Design review of an antibody Fv against a bacterial carrier domain

This site asks a binder to cover methionine, leucine and isoleucine side chains while satisfying the amides, hydroxyls, charges and backbone groups among them. Burying the nonpolar surface is favorable, but any polar group that loses its water needs a new partner. The target is a bacterial carrier domain-containing protein, and the binder is an antibody Fv with a heavy chain (HC) and a light chain (LC). The structures are predictions, and every binding outcome is inferred from them without measurement.

Target sequence: MTDAQKTAALEIMDLFKQAIWEVDQKQLDDLELNHQISSLGIDSVAMLEVIGFLEDELEIHLPDEMLANVKTVGDLAMAVSKVRAAA

Starting design: VH: QVQLVQSGAEVKKPGASVKVSCKASGYTFTDDIMHWVRQAPGQGLEWMGETDAEYDYITYNEKFKGKATMTRDTSTSTAYMELSSLRSEDTAVYYCTIDLREIYALEYWGQGTLVTVSS VL: DIVMTQTPLSLSVTPGQPASISCRSSQSLVDFAGTNWLEWYLQKPGQSPKLLIYKASNRASGVPDRFSGSGSGTDFTLKISRVEAEDVGVYYCFQSYDNPPTFGQGTKLEIK

Structure prediction before any mutation:
Amino acid sequence: MTDAQKTAALEIMDLFKQAIWEVDQKQLDDLELNHQISSLGIDSVAMLEVIGFLEDELEIHLPDEMLANVKTVGDLAMAVSKVRAAA
Amino acid sequence: QVQLVQSGAEVKKPGASVKVSCKASGYTFTDDIMHWVRQAPGQGLEWMGETDAEYDYITYNEKFKGKATMTRDTSTSTAYMELSSLRSEDTAVYYCTIDLREIYALEYWGQGTLVTVSS
Amino acid sequence: DIVMTQTPLSLSVTPGQPASISCRSSQSLVDFAGTNWLEWYLQKPGQSPKLLIYKASNRASGVPDRFSGSGSGTDFTLKISRVEAEDVGVYYCFQSYDNPPTFGQGTKLEIK
């Protein structure tokens, strides 16, 4: 991953934290790119709302086949970056 | 073609250390997640930890924190796992295996390295 | 830790007959996107493990179509429609849903 890609991933992680706060009122102080989304204490319905928040904020759509490969925060950031580069 | 070649078998005495190497070829070494898995003689498989080359992080199974140290040398495309303060129960075959973020599973495995710890 | 329980632990099969191996997890393995983070591996005698199935039901490259995986949540099954001599070995299920990832205890398949 290039330095520019790392910077973009961290920016997306910051938006992800904002989305979680907006949707679930949960503050994640120590979030890292290698953290598994399943371990964040956010149920599936709330997580889909978080994804929708990101999609609206960034004016993108994340296809189901991409979400099926998202296990970590970093995976989500990579999926977002890939969709934005294609637009 | 993707290939993982591990260092040869080791015989150690209790209290010593061993460093197992895993040399990667056939893919971009900085794109993988490399895992280490052990198998004691006649036993099942046990996950020890992983290193992510892209995000530069390491995650250990809590059971092996303090026992195992996982490192990488990108200039030689080689990963290492060092086991310290060896005991007889550390006798096992140790595998390196990788996830290339295509199917998100342990698709390619090294041949295994037998570490024998005996007095 | 998520406990993975395989049944049976040993299976003896006549060549050409089907085989079925069950794997149950102590917690659901399905994520927010509907993905089941469950894999199956085969370790043939004297060899490294080899990936057979990922995400519960997808065959890895080069795996014969007589192997199939099914299930969701906590209950998963590996089926071999017609067992061949080359299928002998130990089959492991594996969850990569939560840390630490964990293997089942293994199912030894033999030809009788």

Numbering is sequential along each chain, and residues without an HC or LC label belong to the target.

In trial 1, HC Tyr104Phe ranks about level with the starting design, which remains the running best. Either ring at this CDR-H3 position rests against Asn69, so the tyrosine hydroxyl appears to add little.

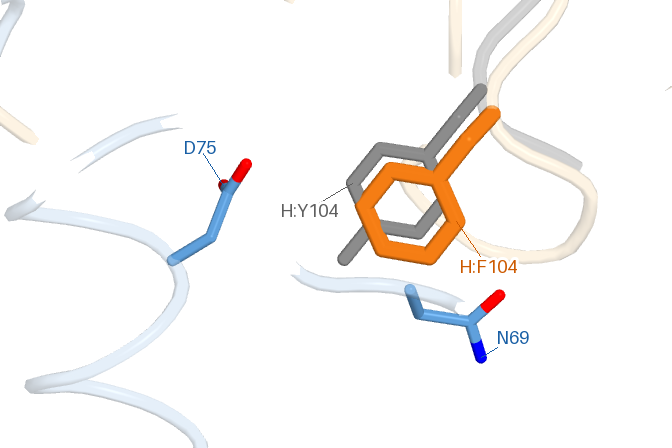
HC Tyr104Phe is shown with the old side chain gray, the new one orange, and target Asn69 and Asp75 blue. In every panel, a dashed line is a polar contact in that particular model; the text counts only contacts that most of the models share.

Trial 2, HC Tyr104Ser, also scores about the same and is not kept. Serine only grazes Asn69 and Lys71, which suggests that the ring's packing is worth little overall.

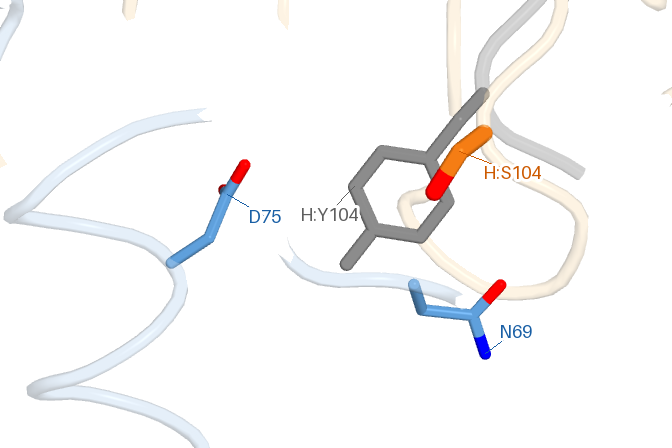
HC Tyr104Ser is shown with target Asn69 and Asp75.

In trial 3, HC Glu102Ser + HC Tyr104Asn is predicted to boost binding and becomes the running best. Within CDR-H3, HC Glu102 has no steady contact, whereas HC Ser102 hydrogen-bonds to Asn69 through its own backbone. HC Asn104 trades ring packing on Asn69 for hydrogen bonds to that residue's backbone and to Asp75, and lies against Lys71. The HC Arg101 backbone also gains a bond to Asn69, while that of LC Ser96 loses one to Lys71. A short amide plausibly suits this polar patch, but neither mutation is tested alone, so the credit belongs to the pair.

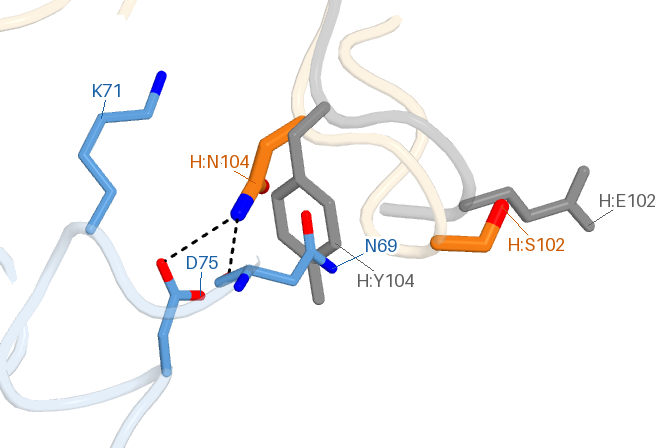
HC Glu102Ser + HC Tyr104Asn is shown with target Asn69, Lys71 and Asp75.

Trial 4, LC Ser96Leu, ranks far worse than the running best. This CDR-L3 serine hydrogen-bonds to Lys71 and, through its backbone, to Gln36. The variant cannot be placed reliably on the target, so its contacts are unknown. Leucine has no hydroxyl to offer the lysine and may also crowd it.

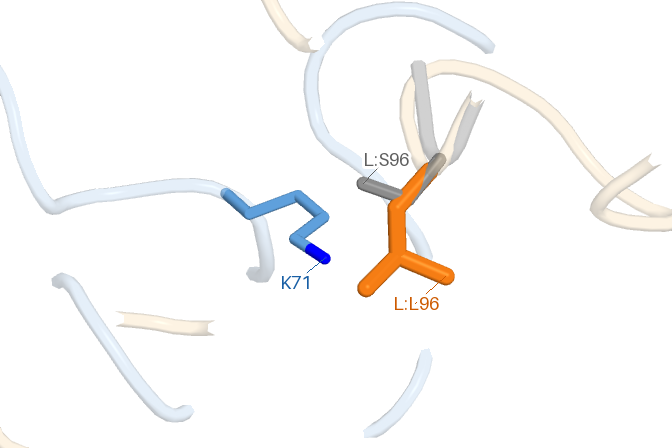
LC Ser96Leu is overlaid on the earlier design's pose, with target Lys71.

LC Asp98Tyr, in trial 5, is expected to hurt binding severely. The aspartate, also in CDR-L3, hydrogen-bonds to Ser39, and no dependable binding arrangement emerges with tyrosine. The large ring may fit poorly where a short carboxylate meets a serine.

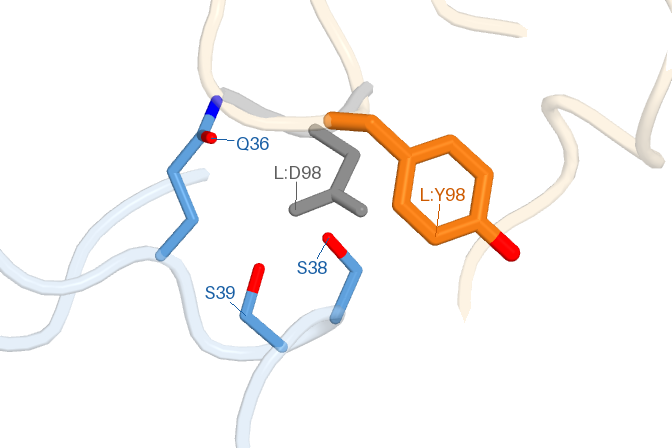
LC Asp98Tyr is overlaid on the earlier design's pose, with target Gln36, Ser38 and Ser39.

Trial 6, HC Asn104Asp + LC Ser96Thr, scores far below the running best. Both original residues contact Lys71, and the variant's placement is uncertain. Aspartate cannot donate the amide's hydrogen bonds and would bring negative charge near Asp75, while threonine adds a methyl group beside Lys71. Either or both could be responsible.

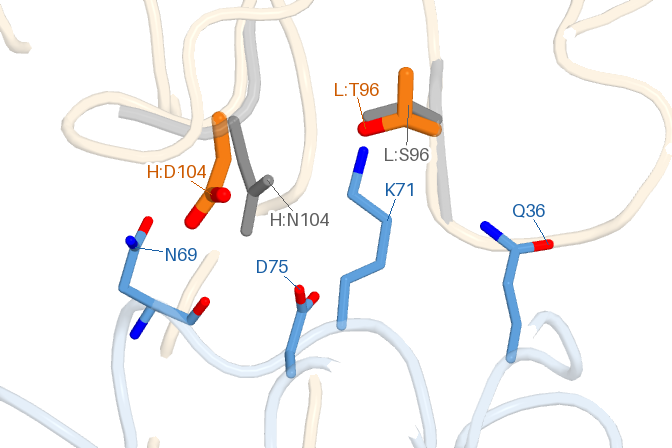
HC Asn104Asp + LC Ser96Thr is overlaid on the earlier design's pose, with target Gln36, Asn69, Lys71 and Asp75.

In trial 7, HC Thr30Ser + HC Arg101Ser is predicted to diminish binding sharply. HC position 30, in CDR-H1, makes no lasting contact with either side chain. HC Arg101 forms a salt bridge with Asp75, lies along Met78 and bonds to Asn69 through its backbone, and serine keeps none of this. HC Tyr55 also loses Ala9 and Met78, and HC Ser102 its bond to Asn69. Removing the arginine is the likelier cause, though the trial does not isolate it.

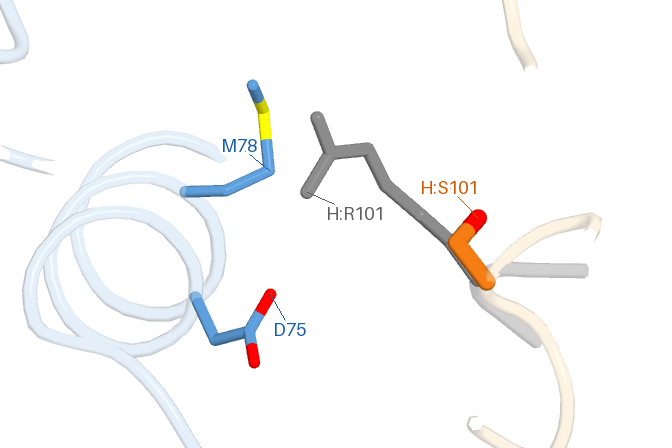
HC Arg101Ser is shown with target Asp75 and Met78.

Trial 8, LC Trp37Phe + LC Tyr97Leu, ranks worse. The CDR-L1 tryptophan spans Asn69 and Lys71, but phenylalanine reaches only Lys71. In CDR-L3, leucine preserves both the packing and the backbone bond at Ser38. HC Arg101 and HC Ser102 lose their bonds to Asn69, so weaker support around that residue is a plausible cost of the pair.

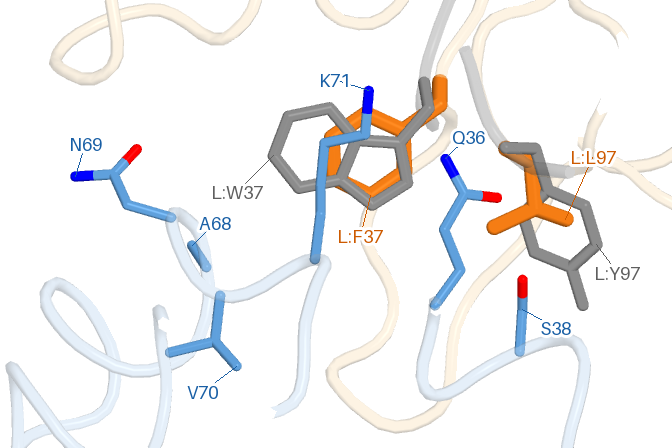
LC Trp37Phe + LC Tyr97Leu is shown with target residues including Ser38, Asn69 and Lys71.

LC Phe32Trp, in trial 9, leaves the ranking essentially unchanged and is not kept. This CDR-L1 phenylalanine sits in a largely hydrophobic patch formed by Ile37, Ser44, Met47, Leu48 and Leu67. Tryptophan additionally reaches Ile51 and Val70, but LC Ala33 loses Leu67, HC Asn104 loses Lys71, and LC Tyr97 loses its backbone bond to Ser38. The wider coverage may be offset by these losses.

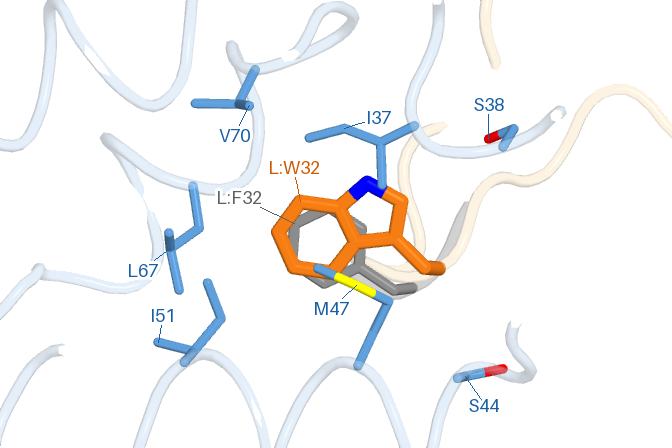
LC Phe32Trp is shown with target residues including Ile37, Met47, Ile51, Leu67 and Val70.

Trial 10, LC Tyr97Phe, scores on a par with the running best, and tyrosine stays. The ring still meets Ser38, although the backbone bond to it disappears. Neither that bond nor the hydroxyl seems decisive.

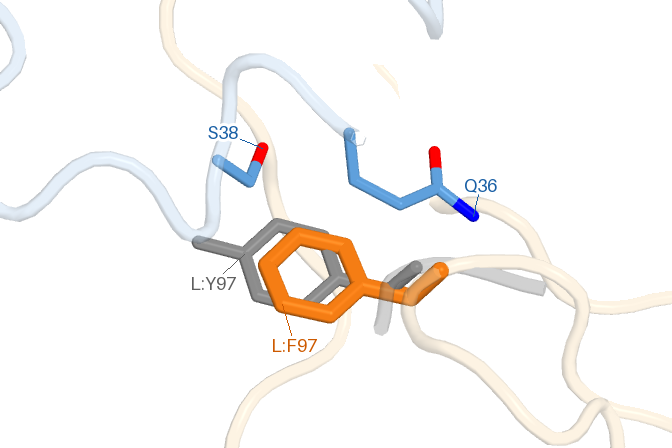
LC Tyr97Phe is shown with target Gln36 and Ser38.

In trial 11, LC Asn99Arg is expected to help binding and is carried forward. This CDR-L3 position keeps its backbone bond to Gln36, while the longer side chain now lies against Gln36 and hydrogen-bonds to the Asn34 backbone. HC Tyr57 gains bonds to Glu32 and the Leu33 backbone, although some packing elsewhere is lost. No salt bridge appears for the arginine, so its reach and its hydrogen-bond donors probably help both chains engage this target loop.

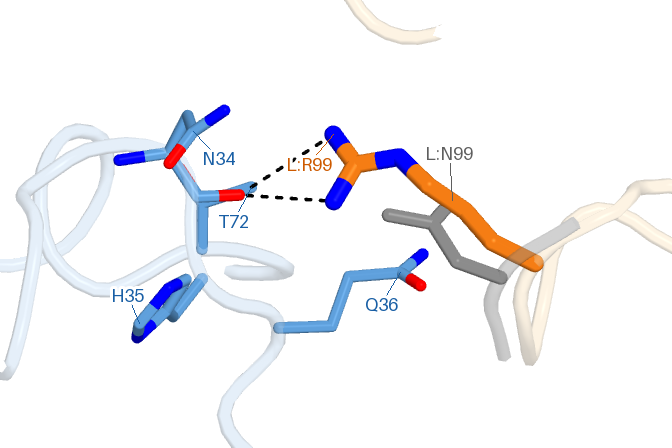
LC Asn99Arg is shown with target Asn34, His35, Gln36 and Thr72.

Trial 12, LC Thr35Ile, scores below the new running best. The CDR-L1 threonine hydrogen-bonds to the Ala68 backbone, whereas isoleucine offers only nonpolar contact. HC Arg101, LC Trp37 and LC Lys55 also lose interactions with Asn69. Since both side chains branch at the same carbon, the missing hydroxyl is a likely explanation.

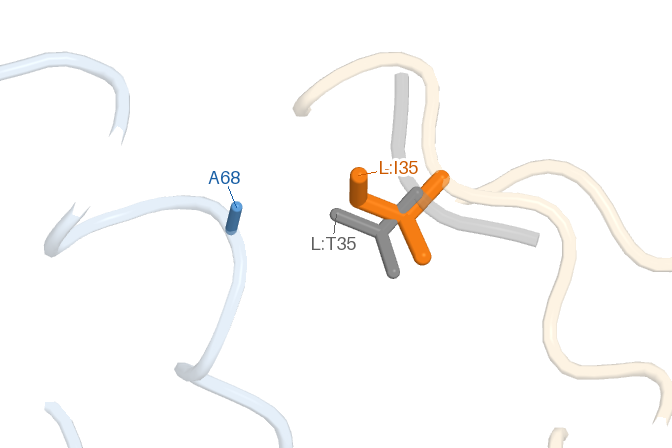
LC Thr35Ile is shown with target Ala68.

HC Asn104Ser + LC Ser96Asp, in trial 13, ranks far worse. LC Asp96 forms a salt bridge with Lys71 in place of serine's hydrogen bonds to Gln36 and Lys71, and HC Asp99 pairs with that lysine too. However, HC Ser104 gives up the bonds to Asn69 and Asp75, HC Tyr57 parts from Glu32, and HC Glu54 from Met1. The new charge pairs apparently fail to repay these losses, though the effects of the mutations cannot be separated.

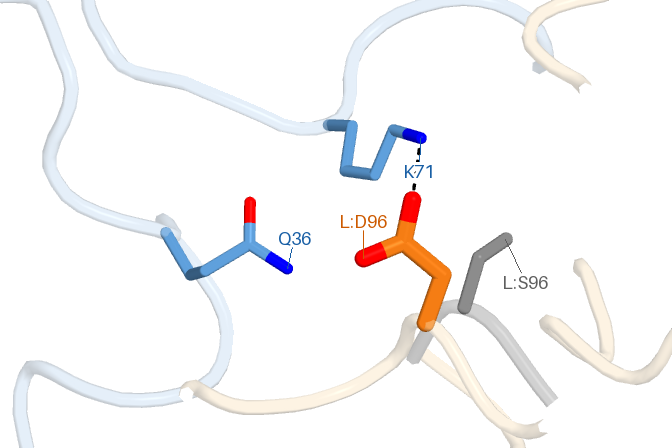
LC Ser96Asp is shown with target Gln36 and Lys71.

Trial 14, HC Thr59Asn, is predicted to diminish binding. Both residues merely brush Asn34 from CDR-H2, so the direct contacts do not explain the result. The effect may be indirect, since nearby HC Tyr57 loses its hydrogen bonds to Glu32 and Leu33.

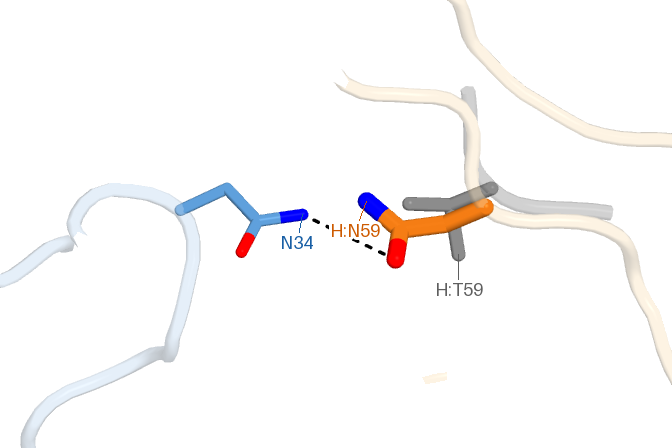
HC Thr59Asn is shown with target Asn34.

In trial 15, HC Glu54Trp scores above the running best and replaces it. The CDR-H2 glutamate rests on Met1 and Met78, and tryptophan keeps both while extending to Gln5. An aromatic face probably suits the methionines better than a carboxylate does. The gain comes despite the loss of hydrogen bonds from LC Ser96 to Gln36 and from LC Asp98 to Ser39.

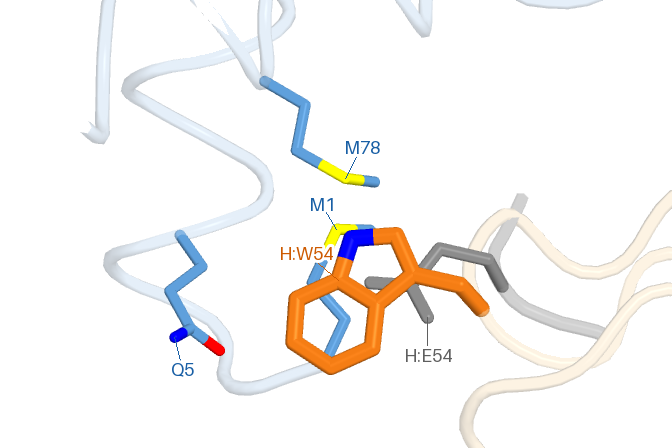
HC Glu54Trp is shown with target Met1, Gln5 and Met78.

Trial 16, HC Trp54Tyr, ranks about the same, so tryptophan is retained. Tyrosine covers both methionines but misses Gln5, while HC Arg101 regains its salt bridge with Asp75 and LC Ser96 its bond to Gln36. This supports the idea that a ring over the methionines matters more than reaching Gln5.

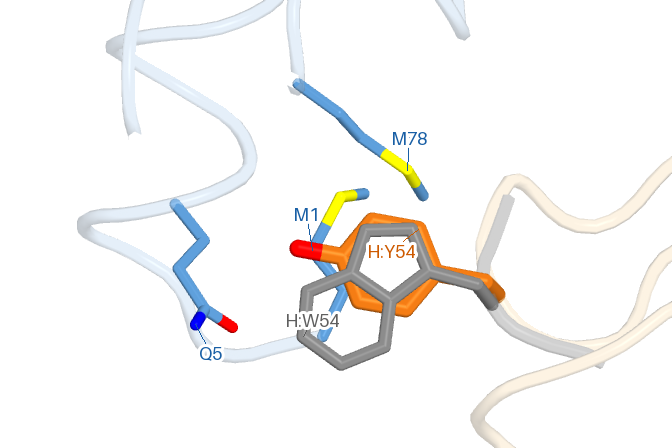
HC Trp54Tyr is shown with target Met1, Gln5 and Met78.

LC Asp98Glu, in trial 17, is expected neither to help nor to hurt, and aspartate stays. By now it only skims Gln36, Ser38 and Ser39, and glutamate is similarly loose against Gln36 and Ser38. Either acid seems acceptable here, in contrast to the tyrosine tried in an earlier background.

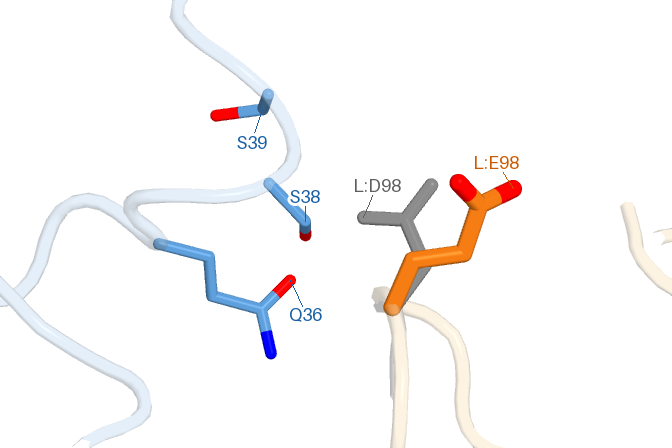
LC Asp98Glu is shown with target Gln36, Ser38 and Ser39.

Trial 18, LC Ala33Ser, scores level with the running best and is not adopted. Either small CDR-L1 residue contacts Leu67. LC Thr35 loses its bond to Ala68 without a clear penalty, which suggests that the cost of LC Thr35Ile also involves added bulk or the disturbance around Asn69.

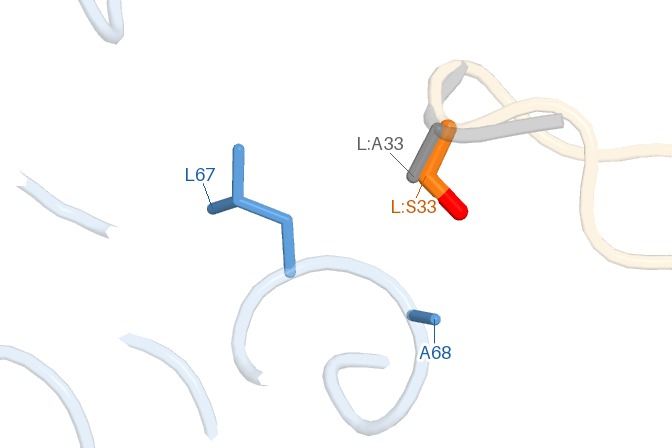
LC Ala33Ser is shown with target Leu67 and Ala68.

The best design overall comes from trial 15 and carries HC Glu54Trp + HC Glu102Ser + HC Tyr104Asn + LC Asn99Arg. It ranks far better than the start, and its interface is predicted with confidence.

Final design: VH: QVQLVQSGAEVKKPGASVKVSCKASGYTFTDDIMHWVRQAPGQGLEWMGETDAWYDYITYNEKFKGKATMTRDTSTSTAYMELSSLRSEDTAVYYCTIDLRSINALEYWGQGTLVTVSS VL: DIVMTQTPLSLSVTPGQPASISCRSSQSLVDFAGTNWLEWYLQKPGQSPKLLIYKASNRASGVPDRFSGSGSGTDFTLKISRVEAEDVGVYYCFQSYDRPPTFGQGTKLEIK

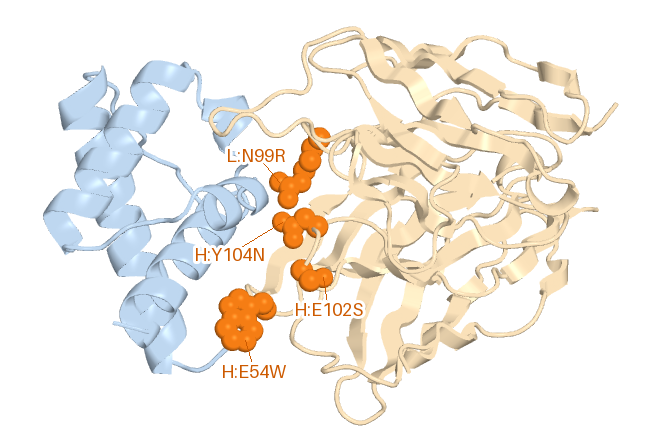
The whole final complex is shown with the target pale blue, the binder pale orange, and side chains that differ from the start as orange spheres.

The predictions favor aromatic rings on this target's nonpolar patches. Tryptophan or tyrosine at HC position 54 covers Met1 and Met78 alongside HC Tyr55, and phenylalanine or tryptophan at LC position 32 occupies the patch around Met47 and Leu67. Around Asn69, Lys71 and Asp75, they favor the HC Ser102 and HC Asn104 pair, the long cationic HC Arg101, the broad ring of LC Trp37, and small hydroxyl side chains at LC Thr35 and LC Ser96, though several of these preferences rest on paired mutations. The loop from Glu32 to Gln36 is best served by donors with reach, as LC Arg99 and HC Tyr57 provide.

The predictions argue against leucine at LC position 96, tyrosine at LC position 98, isoleucine at LC position 35 and asparagine at HC position 59. They also disfavor combinations that remove HC Arg101, HC Asn104 or LC Trp37, even when new packing or a salt bridge with Lys71 comes in exchange.